# Shaping a nanobody against a universal stress protein

The surface this nanobody covers on its target, a universal stress protein, combines a hydrophobic patch, an exposed stretch of backbone, and a short helix flanked by acidic loops. The nanobody, a 125-residue VHH, meets it mainly through its CDR1 and CDR3 loops.

Target sequence: MKDILIAVDGSAKTISKGMRLSVAKTLSNVCPDSKILFCQITDKNIIELDIDLFFKYDHLLCGTKADIDLIYSIDDFDHKFLITDNSNIESSENLNVILY

Starting nanobody: QVQLQESGGGLVQPGGSLRLSCAASGFVRYANIKGWFRQAPGKEREFVAASSKSGGSTNYADSVKGRFTISTDNAKNTVYLQMNSLNSGDTAVYYCAASLRKYIDMDDEDEYGYWGQGTQVTVSS

Co-folded model of the target and the binder:
Amino acid sequence: MKDILIAVDGSAKTISKGMRLSVAKTLSNVCPDSKILFCQITDKNIIELDIDLFFKYDHLLCGTKADIDLIYSIDDFDHKFLITDNSNIESSENLNVILY
Amino acid sequence: QVQLQESGGGLVQPGGSLRLSCAASGFVRYANIKGWFRQAPGKEREFVAASSKSGGSTNYADSVKGRFTISTDNAKNTVYLQMNSLNSGDTAVYYCAASLRKYIDMDDEDEYGYWGQGTQVTVSS
């Protein structure tokens, strides 16, 4: 069993079709028995999201830019994913960046 | 939704002791720094104590050093404040606060992104 963090960038105010597709693809690529924590990352904190509601309804997101140092500060996950439209953010050994 | 919940406040006599608890839920369970601030009526909120998740880094306001002890129980996602030798100057609402960041100025309230609702401590003769 793996602990997986999936974060969406907080700069978007609403959930787009591209964002949903990227999240769905990421979910399909993780092990079925993984413990997944799904969240929105903002400039100051991380907000847990309900994965079922994310796909059912148009949510309003915080609308503030992600501070990726928040993700790097948390060591409790085996794998971390950031779904973002910011092409300036690069993947690293400890963070998988997925552009949508 | 409340992600930090304080408990253990109350009325206590001078010289008495009280133990505050702050339970973290949701993503705040992963916070690297948890601490306590307090606000007395008519005063600005002030730093009391903070600790890293490991307990290896702690900081205390000068006014509480030697009387208050911060500790953590990571299995319960809870931070504690043991308050001994209480006096009237300790009367305040005590707030739990948390930061996801590893390295912050612990006494700077602007570094904390998560806050509880507060618990009242009253020291009265």

Numbering is sequential along each chain and follows no antibody scheme. The target's patch includes Leu5, Leu37, Ile46, Ile74 and Phe77, while its helix carries Leu70 and Ser73, with Asp67, Asp69, Asp75 and Asp76 in or near it.

Every structure here, and every effect on binding, is computed rather than measured in an experiment. Each variant makes its substitutions in the nanobody and is compared with the best design so far.

## 1. Leu100→Ile

Leu100, in CDR3, rests against the target's Asn45, Ile46 and Leu70. With isoleucine, the design comes out ahead in the prediction, and the substitution is kept.

Ile100 still touches the target's Ile46 and Leu70 but trades Asn45 for Ile74, and the binder's Arg101 gains a salt bridge to the target's Asp69. Branching closer to the backbone may settle the loop in a more favorable position.

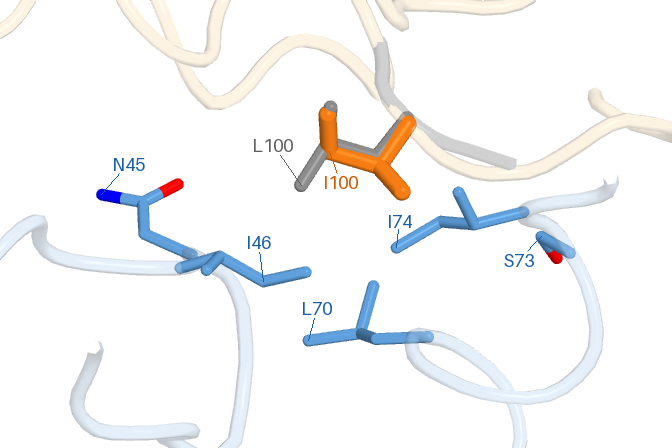
Leu100→Ile near the target's Asn45, Ile46, Leu70 and Ile74, with the old side chain gray, the new one orange and target residues blue. Throughout, dashed lines are the polar contacts of just the one model drawn; the description keeps to bonds found in a majority of the models.

## 2. Lys102→Glu/Tyr114→Ile

In CDR3, Lys102 touches the target's Ser73 and forms a salt bridge with Asp75. Tyr114 lies against the target's Asn45 and hydrogen-bonds to the backbone of Ile46.

The pair falls far behind in the prediction, with no reliable placement on the target, and is dropped. Glutamate would face a like charge and isoleucine lacks tyrosine's ring and hydroxyl, so either could be responsible.

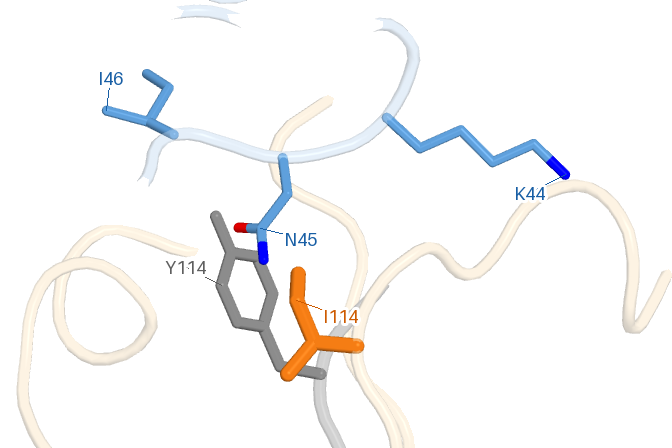
Tyr114→Ile beside the target's Lys44, Asn45 and Ile46.

## 3. Gly113→Asn

Gly113, in CDR3, hydrogen-bonds through its backbone to the target's Asn45. Asparagine leaves the prediction about level, so glycine stays.

Asn113 bonds instead to the backbone of the target's Lys44. The binder's Ile100 picks up the target's Asn45, while Arg101 loses its links to the target's Asp43 and Asp69. Gains and losses may simply cancel.

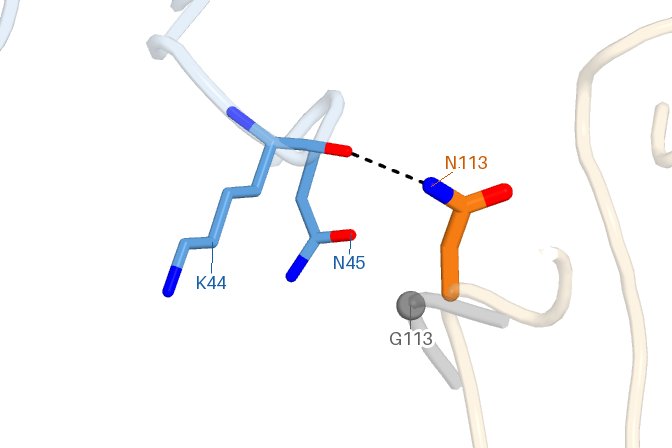
Gly113→Asn next to the target's Lys44 and Asn45.

## 4. Tyr30→Glu/Lys102→Arg

Tyr30, in CDR1, leans on the target's Asp76 and Phe77, and Lys102 pairs with Asp75. This variant comes out far behind in the prediction and is set aside.

Its position on the target is uncertain. Glutamate would replace an aromatic contact with a negative charge beside an aspartate, a plausible penalty, but its effect cannot be separated from the arginine's.

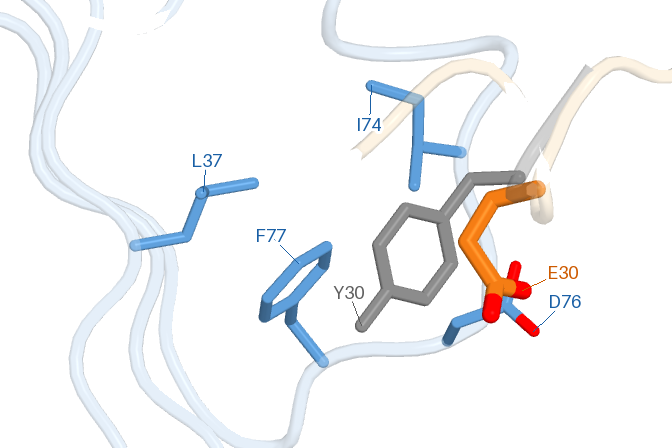
Tyr30→Glu near the target's Leu37, Ile74, Asp76 and Phe77, with the variant laid onto the earlier design's pose.

## 5. Phe27→Trp

Phe27, in CDR1, sits among the target's Leu37, Ile46 and Ile74. Tryptophan puts the design behind in the prediction, and phenylalanine remains.

No dependable binding arrangement emerges. Tryptophan is also hydrophobic, so the likelier difficulty is fitting its larger double ring into the patch.

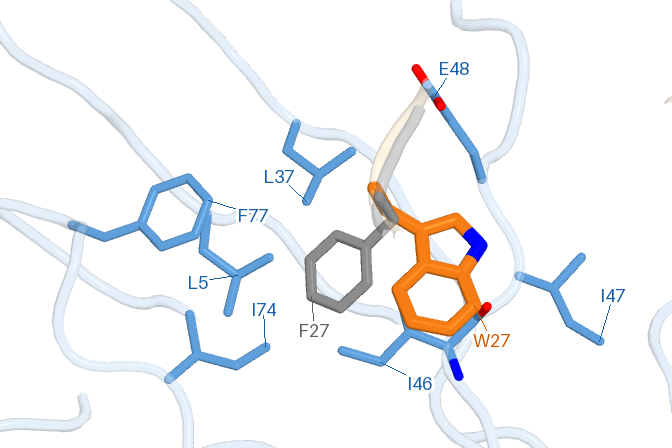
Phe27→Trp among the target's Leu5, Leu37, Ile46, Ile74 and Phe77.

## 6. Arg101→Leu

Arg101, in CDR3, forms salt bridges with the target's Asp67 and Asp69, hydrogen-bonds to the backbone of Asp43 and lies along Leu70. The leucine variant trails far behind in the prediction and is discarded.

The complex is no longer modelled with confidence. Leucine could offer a nonpolar contact to the target's Leu70, but it has nothing to pair with the aspartates.

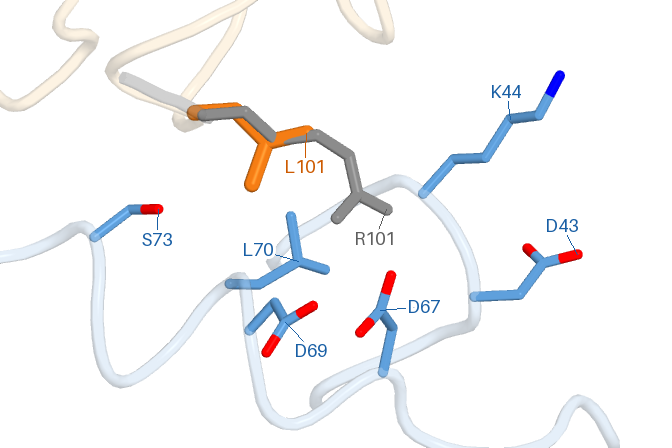
Arg101→Leu near the target's Asp43, Asp67, Asp69 and Leu70.

## 7. Arg101→Asn

The same arginine, which bridges the target's Asp67 and Asp69, now gives way to a polar amide. In the prediction this variant also lands far behind, so arginine stays.

Again the nanobody finds no convincing placement. Asparagine can form hydrogen bonds but is short and neutral, which suggests that the site needs reach, positive charge or both.

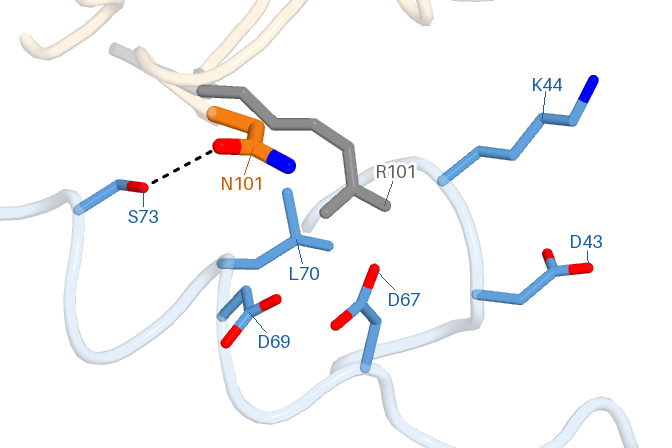
Arg101→Asn near the target's Asp43, Asp67, Asp69 and Leu70.

## 8. Asn32→His

Asn32, in CDR1, hydrogen-bonds to the backbone of the target's Ser73. Histidine comes out far behind in the prediction and is not adopted.

The model cannot say reliably how this variant sits. A bond to backbone demands a particular distance and angle, which the bulkier ring may be unable to meet.

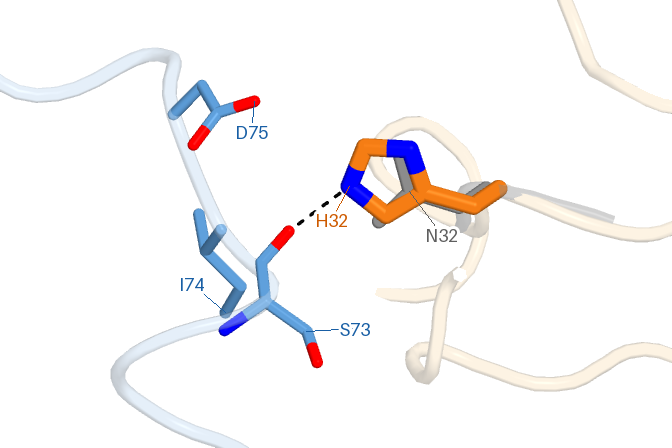
Asn32→His beside the target's Ser73, Ile74 and Asp75.

## 9. Lys102→Phe

Lys102, the partner of the target's Ser73 and Asp75, changes alone here. The prediction places the phenylalanine variant far behind, and lysine is retained.

There is no trustworthy complex to inspect. Phenylalanine cannot form the salt bridge, and its nonpolar ring probably suits these polar neighbors poorly.

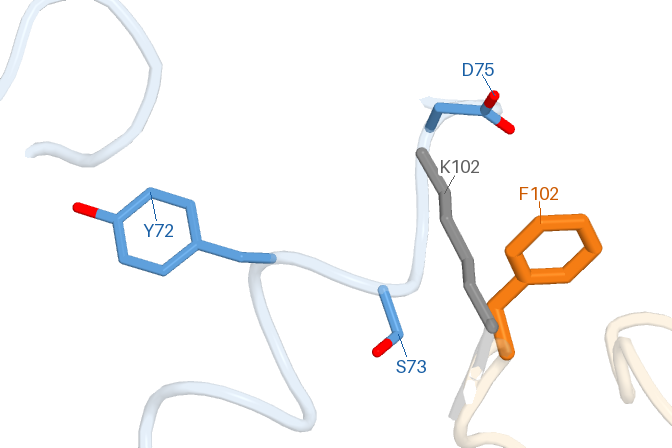
Lys102→Phe near the target's Tyr72, Ser73 and Asp75.

## 10. Val28→Ala/Arg101→Lys

Val28, in CDR1, has no consistent contact with the target, whereas Arg101 engages the target's Asp43, Asp67, Asp69 and Leu70. The variant comes out ahead in the prediction, and both substitutions join Ile100 in the best design so far.

Ala28 likewise makes no lasting contact. Lys101 keeps only the Asp67 salt bridge and the Leu70 contact. Elsewhere, the binder's Phe27 reaches the target's Glu48 and Tyr30 reaches the target's Ile74, while Lys53 in CDR2 loses its salt bridge to the target's Asp76.

These shifts do not clearly explain the gain, and neither substitution can be credited alone. Lysine does preserve the long, positive side chain that leucine and asparagine lack.

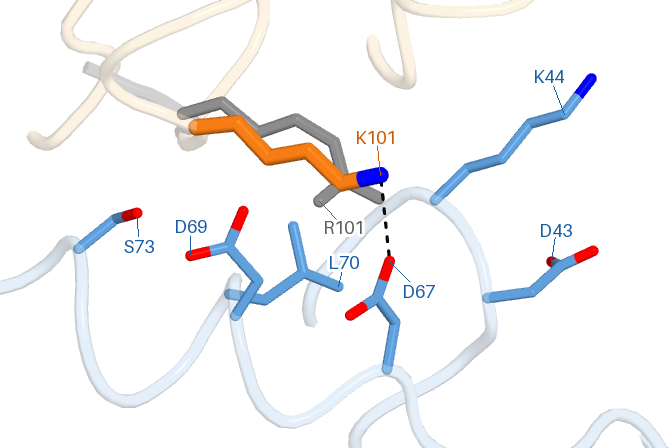
Arg101→Lys near the target's Asp43, Asp67, Asp69 and Leu70.

## 11. Lys102→Asn

Lys102 still contacts the target's Ser73 and pairs with Asp75. With asparagine, the design drops behind in the prediction, so the change is not carried forward.

Asn102 only grazes the target's Ser73, and the salt bridge is gone. A small polar group seems less disruptive than phenylalanine, yet a poor replacement for lysine's length and charge.

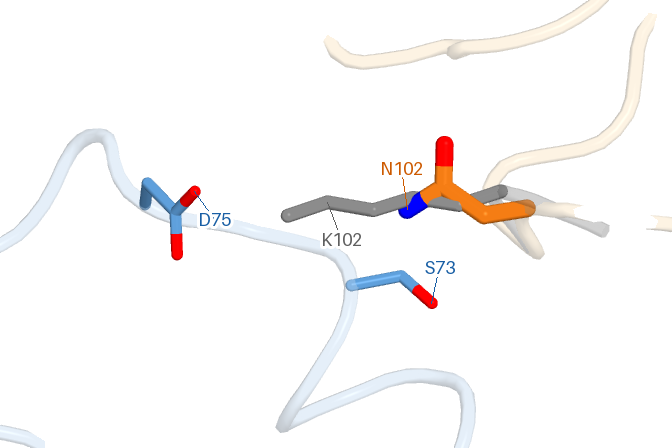
Lys102→Asn beside the target's Ser73 and Asp75.

## 12. Phe27→Met

In the best design so far, Phe27 touches the target's Leu5, Leu37, Cys39, Ile46 and Glu48. Methionine comes out roughly even in the prediction, and phenylalanine keeps its place.

Met27 retains the target's Leu37 and Ile46, which may be the contacts that matter most. The ring appears dispensable if the replacement is hydrophobic and, unlike tryptophan, easy to accommodate.

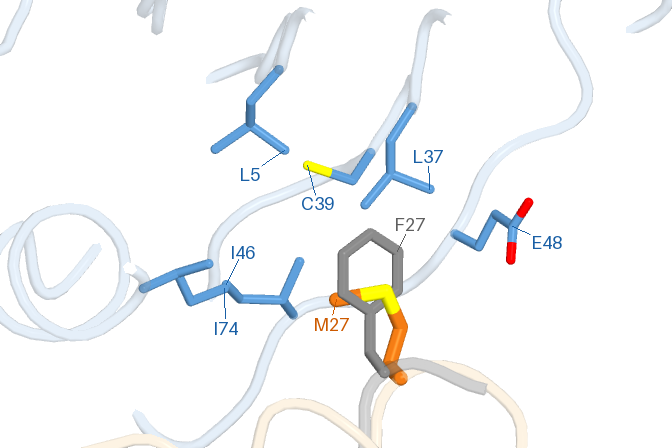
Phe27→Met among the target's Leu5, Leu37, Cys39, Ile46 and Glu48.

## 13. Lys102→Arg/Gly113→Arg

Lys102 pairs with the target's Asp75, and the backbone of Gly113 bonds to the target's Asn45. The double arginine variant finishes far behind in the prediction and is dropped.

Its docking is unresolved. Arginine at 113 could crowd the backbone contact or repel the target's Lys44. Arginine at 102 is also suspect, being shared with variant 4, but neither variant isolates it.

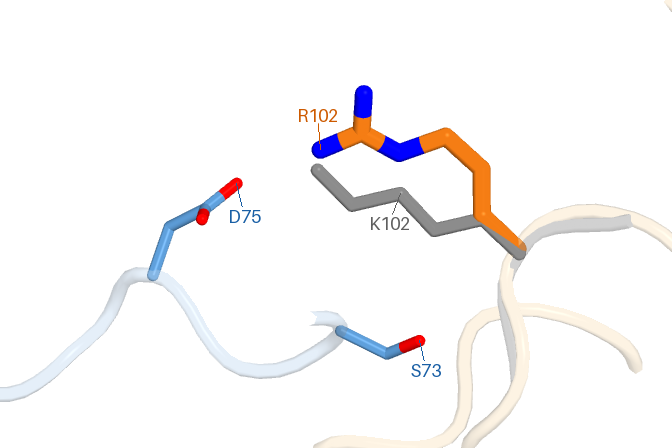
Lys102→Arg near the target's Ser73 and Asp75, with the variant laid onto the earlier design's pose.

## 14. Ile100→Arg

Ile100 nestles against the target's Ile46, Leu70 and Ile74. Arginine sends the design far behind in the prediction, and isoleucine stays.

The variant has no well-defined position on the target. A long, charged side chain would probably be both cramped and poorly solvated among these nonpolar residues.

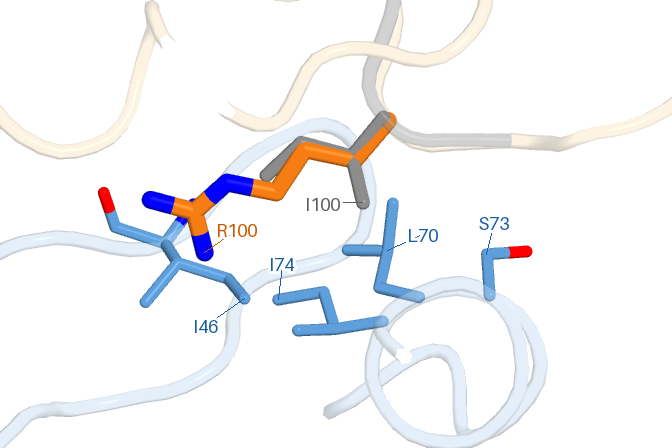
Ile100→Arg near the target's Ile46, Leu70 and Ile74, with the variant laid onto the earlier design's pose.

## 15. Ile100→Ser

The same isoleucine, in contact with the target's Ile46, Leu70 and Ile74, is exchanged for a small polar residue. Serine comes out ahead in the prediction and is carried forward with Ala28 and Lys101.

Ser100 touches only the target's Leu70, but CDR1 shifts its contacts. Its Phe27 trades the target's Cys39 for Phe77, its Tyr30 gains the target's Leu37, and its Arg29 forms a salt bridge with the target's Glu48. A smaller residue at 100 may let CDR1 seat more fully. Since leucine, isoleucine and serine all fit and arginine does not, avoiding bulk or charge seems more important here than being hydrophobic.

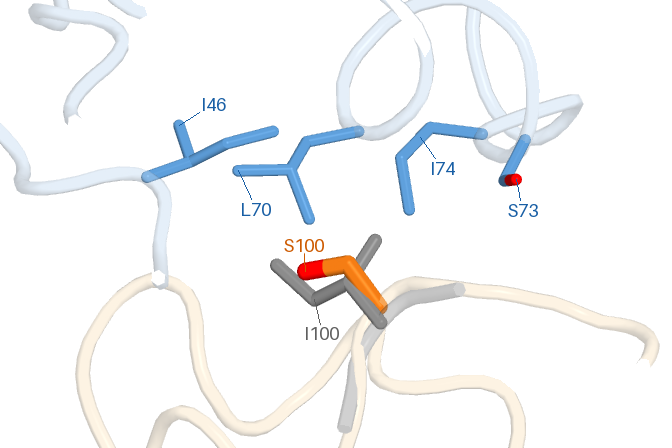
Ile100→Ser near the target's Ile46, Leu70, Ser73 and Ile74.

## 16. Lys101→Tyr/Lys102→Val

Lys101 pairs with the target's Asp67 and rests on Leu70, while Lys102 pairs with the target's Asp75 and touches Ser73. Replacing both leaves the design far behind in the prediction, so the lysines remain.

No credible complex is modelled. Losing both salt bridges is the likely cause, consistent with the neutral single substitutions at these positions, though each one's share is unknown.

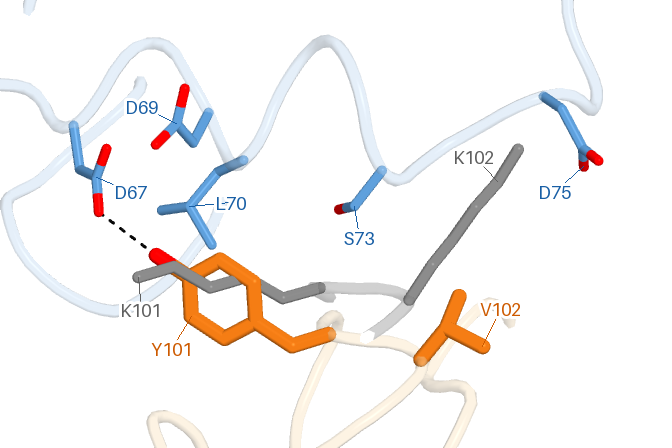
Lys101→Tyr/Lys102→Val near the target's Asp67, Asp69, Leu70, Ser73 and Asp75.

## 17. Phe27→Lys

Phe27 now lies against the target's Leu5, Leu37, Ile46, Ile74 and Phe77. The lysine variant comes out far behind in the prediction and is not kept.

Its placement is doubtful. Lysine resembles the tolerated methionine in length and flexibility, so the probable cost is bringing a charge into the hydrophobic patch.

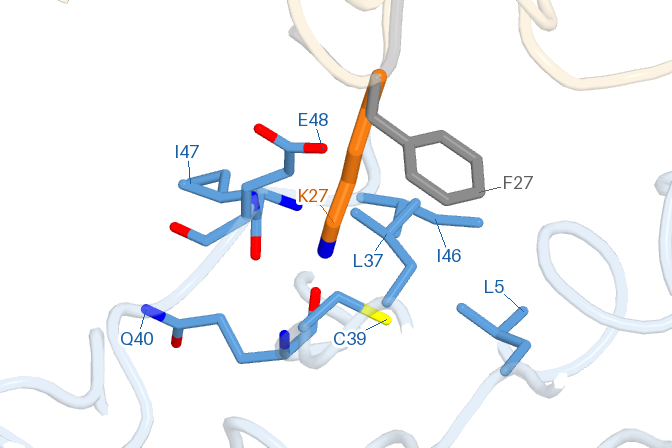
Phe27→Lys near the target's Leu5, Leu37, Ile46 and Glu48, with the variant laid onto the earlier design's pose.

## The resulting design

The best design overall is variant 15, which differs from the start by Val28→Ala/Leu100→Ser/Arg101→Lys. It comes out far ahead of the starting nanobody in the prediction, although its interface is modelled with only moderate confidence.

Final nanobody: QVQLQESGGGLVQPGGSLRLSCAASGFARYANIKGWFRQAPGKEREFVAASSKSGGSTNYADSVKGRFTISTDNAKNTVYLQMNSLNSGDTAVYYCAASSKKYIDMDDEDEYGYWGQGTQVTVSS

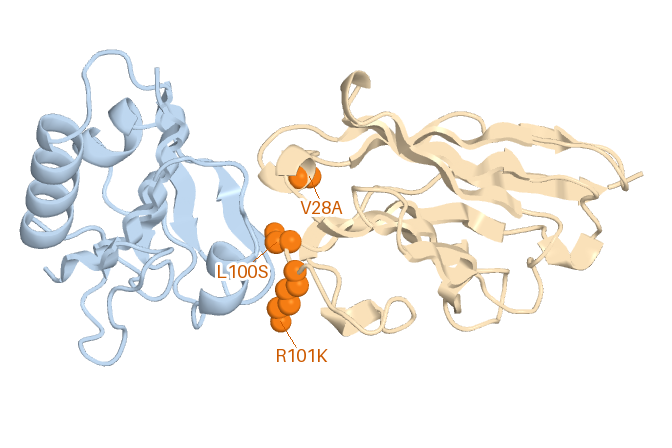
The final complex, with the target pale blue, the binder pale orange and the side chains that differ from the start as orange spheres.

## What this target wants from a binder

The predictions favor a medium-sized hydrophobic side chain at binder position 27, phenylalanine or methionine, against the target's Leu37 and Ile46. Tyr30 extends this cover to the target's Ile74 and Phe77. At 100, serine fares best, perhaps by leaving room for CDR1.

They also favor long, positive side chains at 101 and 102, with lysines meeting the target's Asp67 and Asp75. The binder's Arg29 and Lys53 add salt bridges to the target's Glu48 and Asp76 in the final model, though neither position is varied.

Backbone hydrogen bonds complete the modelled interface. The binder's Asn32 bonds to the target's Ser73, and its Asp110, Gly113 and Tyr114 line up along the target's Lys44, Asn45 and Ile46.

The predictions disfavor tryptophan or lysine at 27, histidine at 32, arginine at 100, and removing the positive charge at 101 or 102. Glutamate at 30, arginine at 102 or 113, and isoleucine at 114 warrant caution, but each appears only alongside another substitution.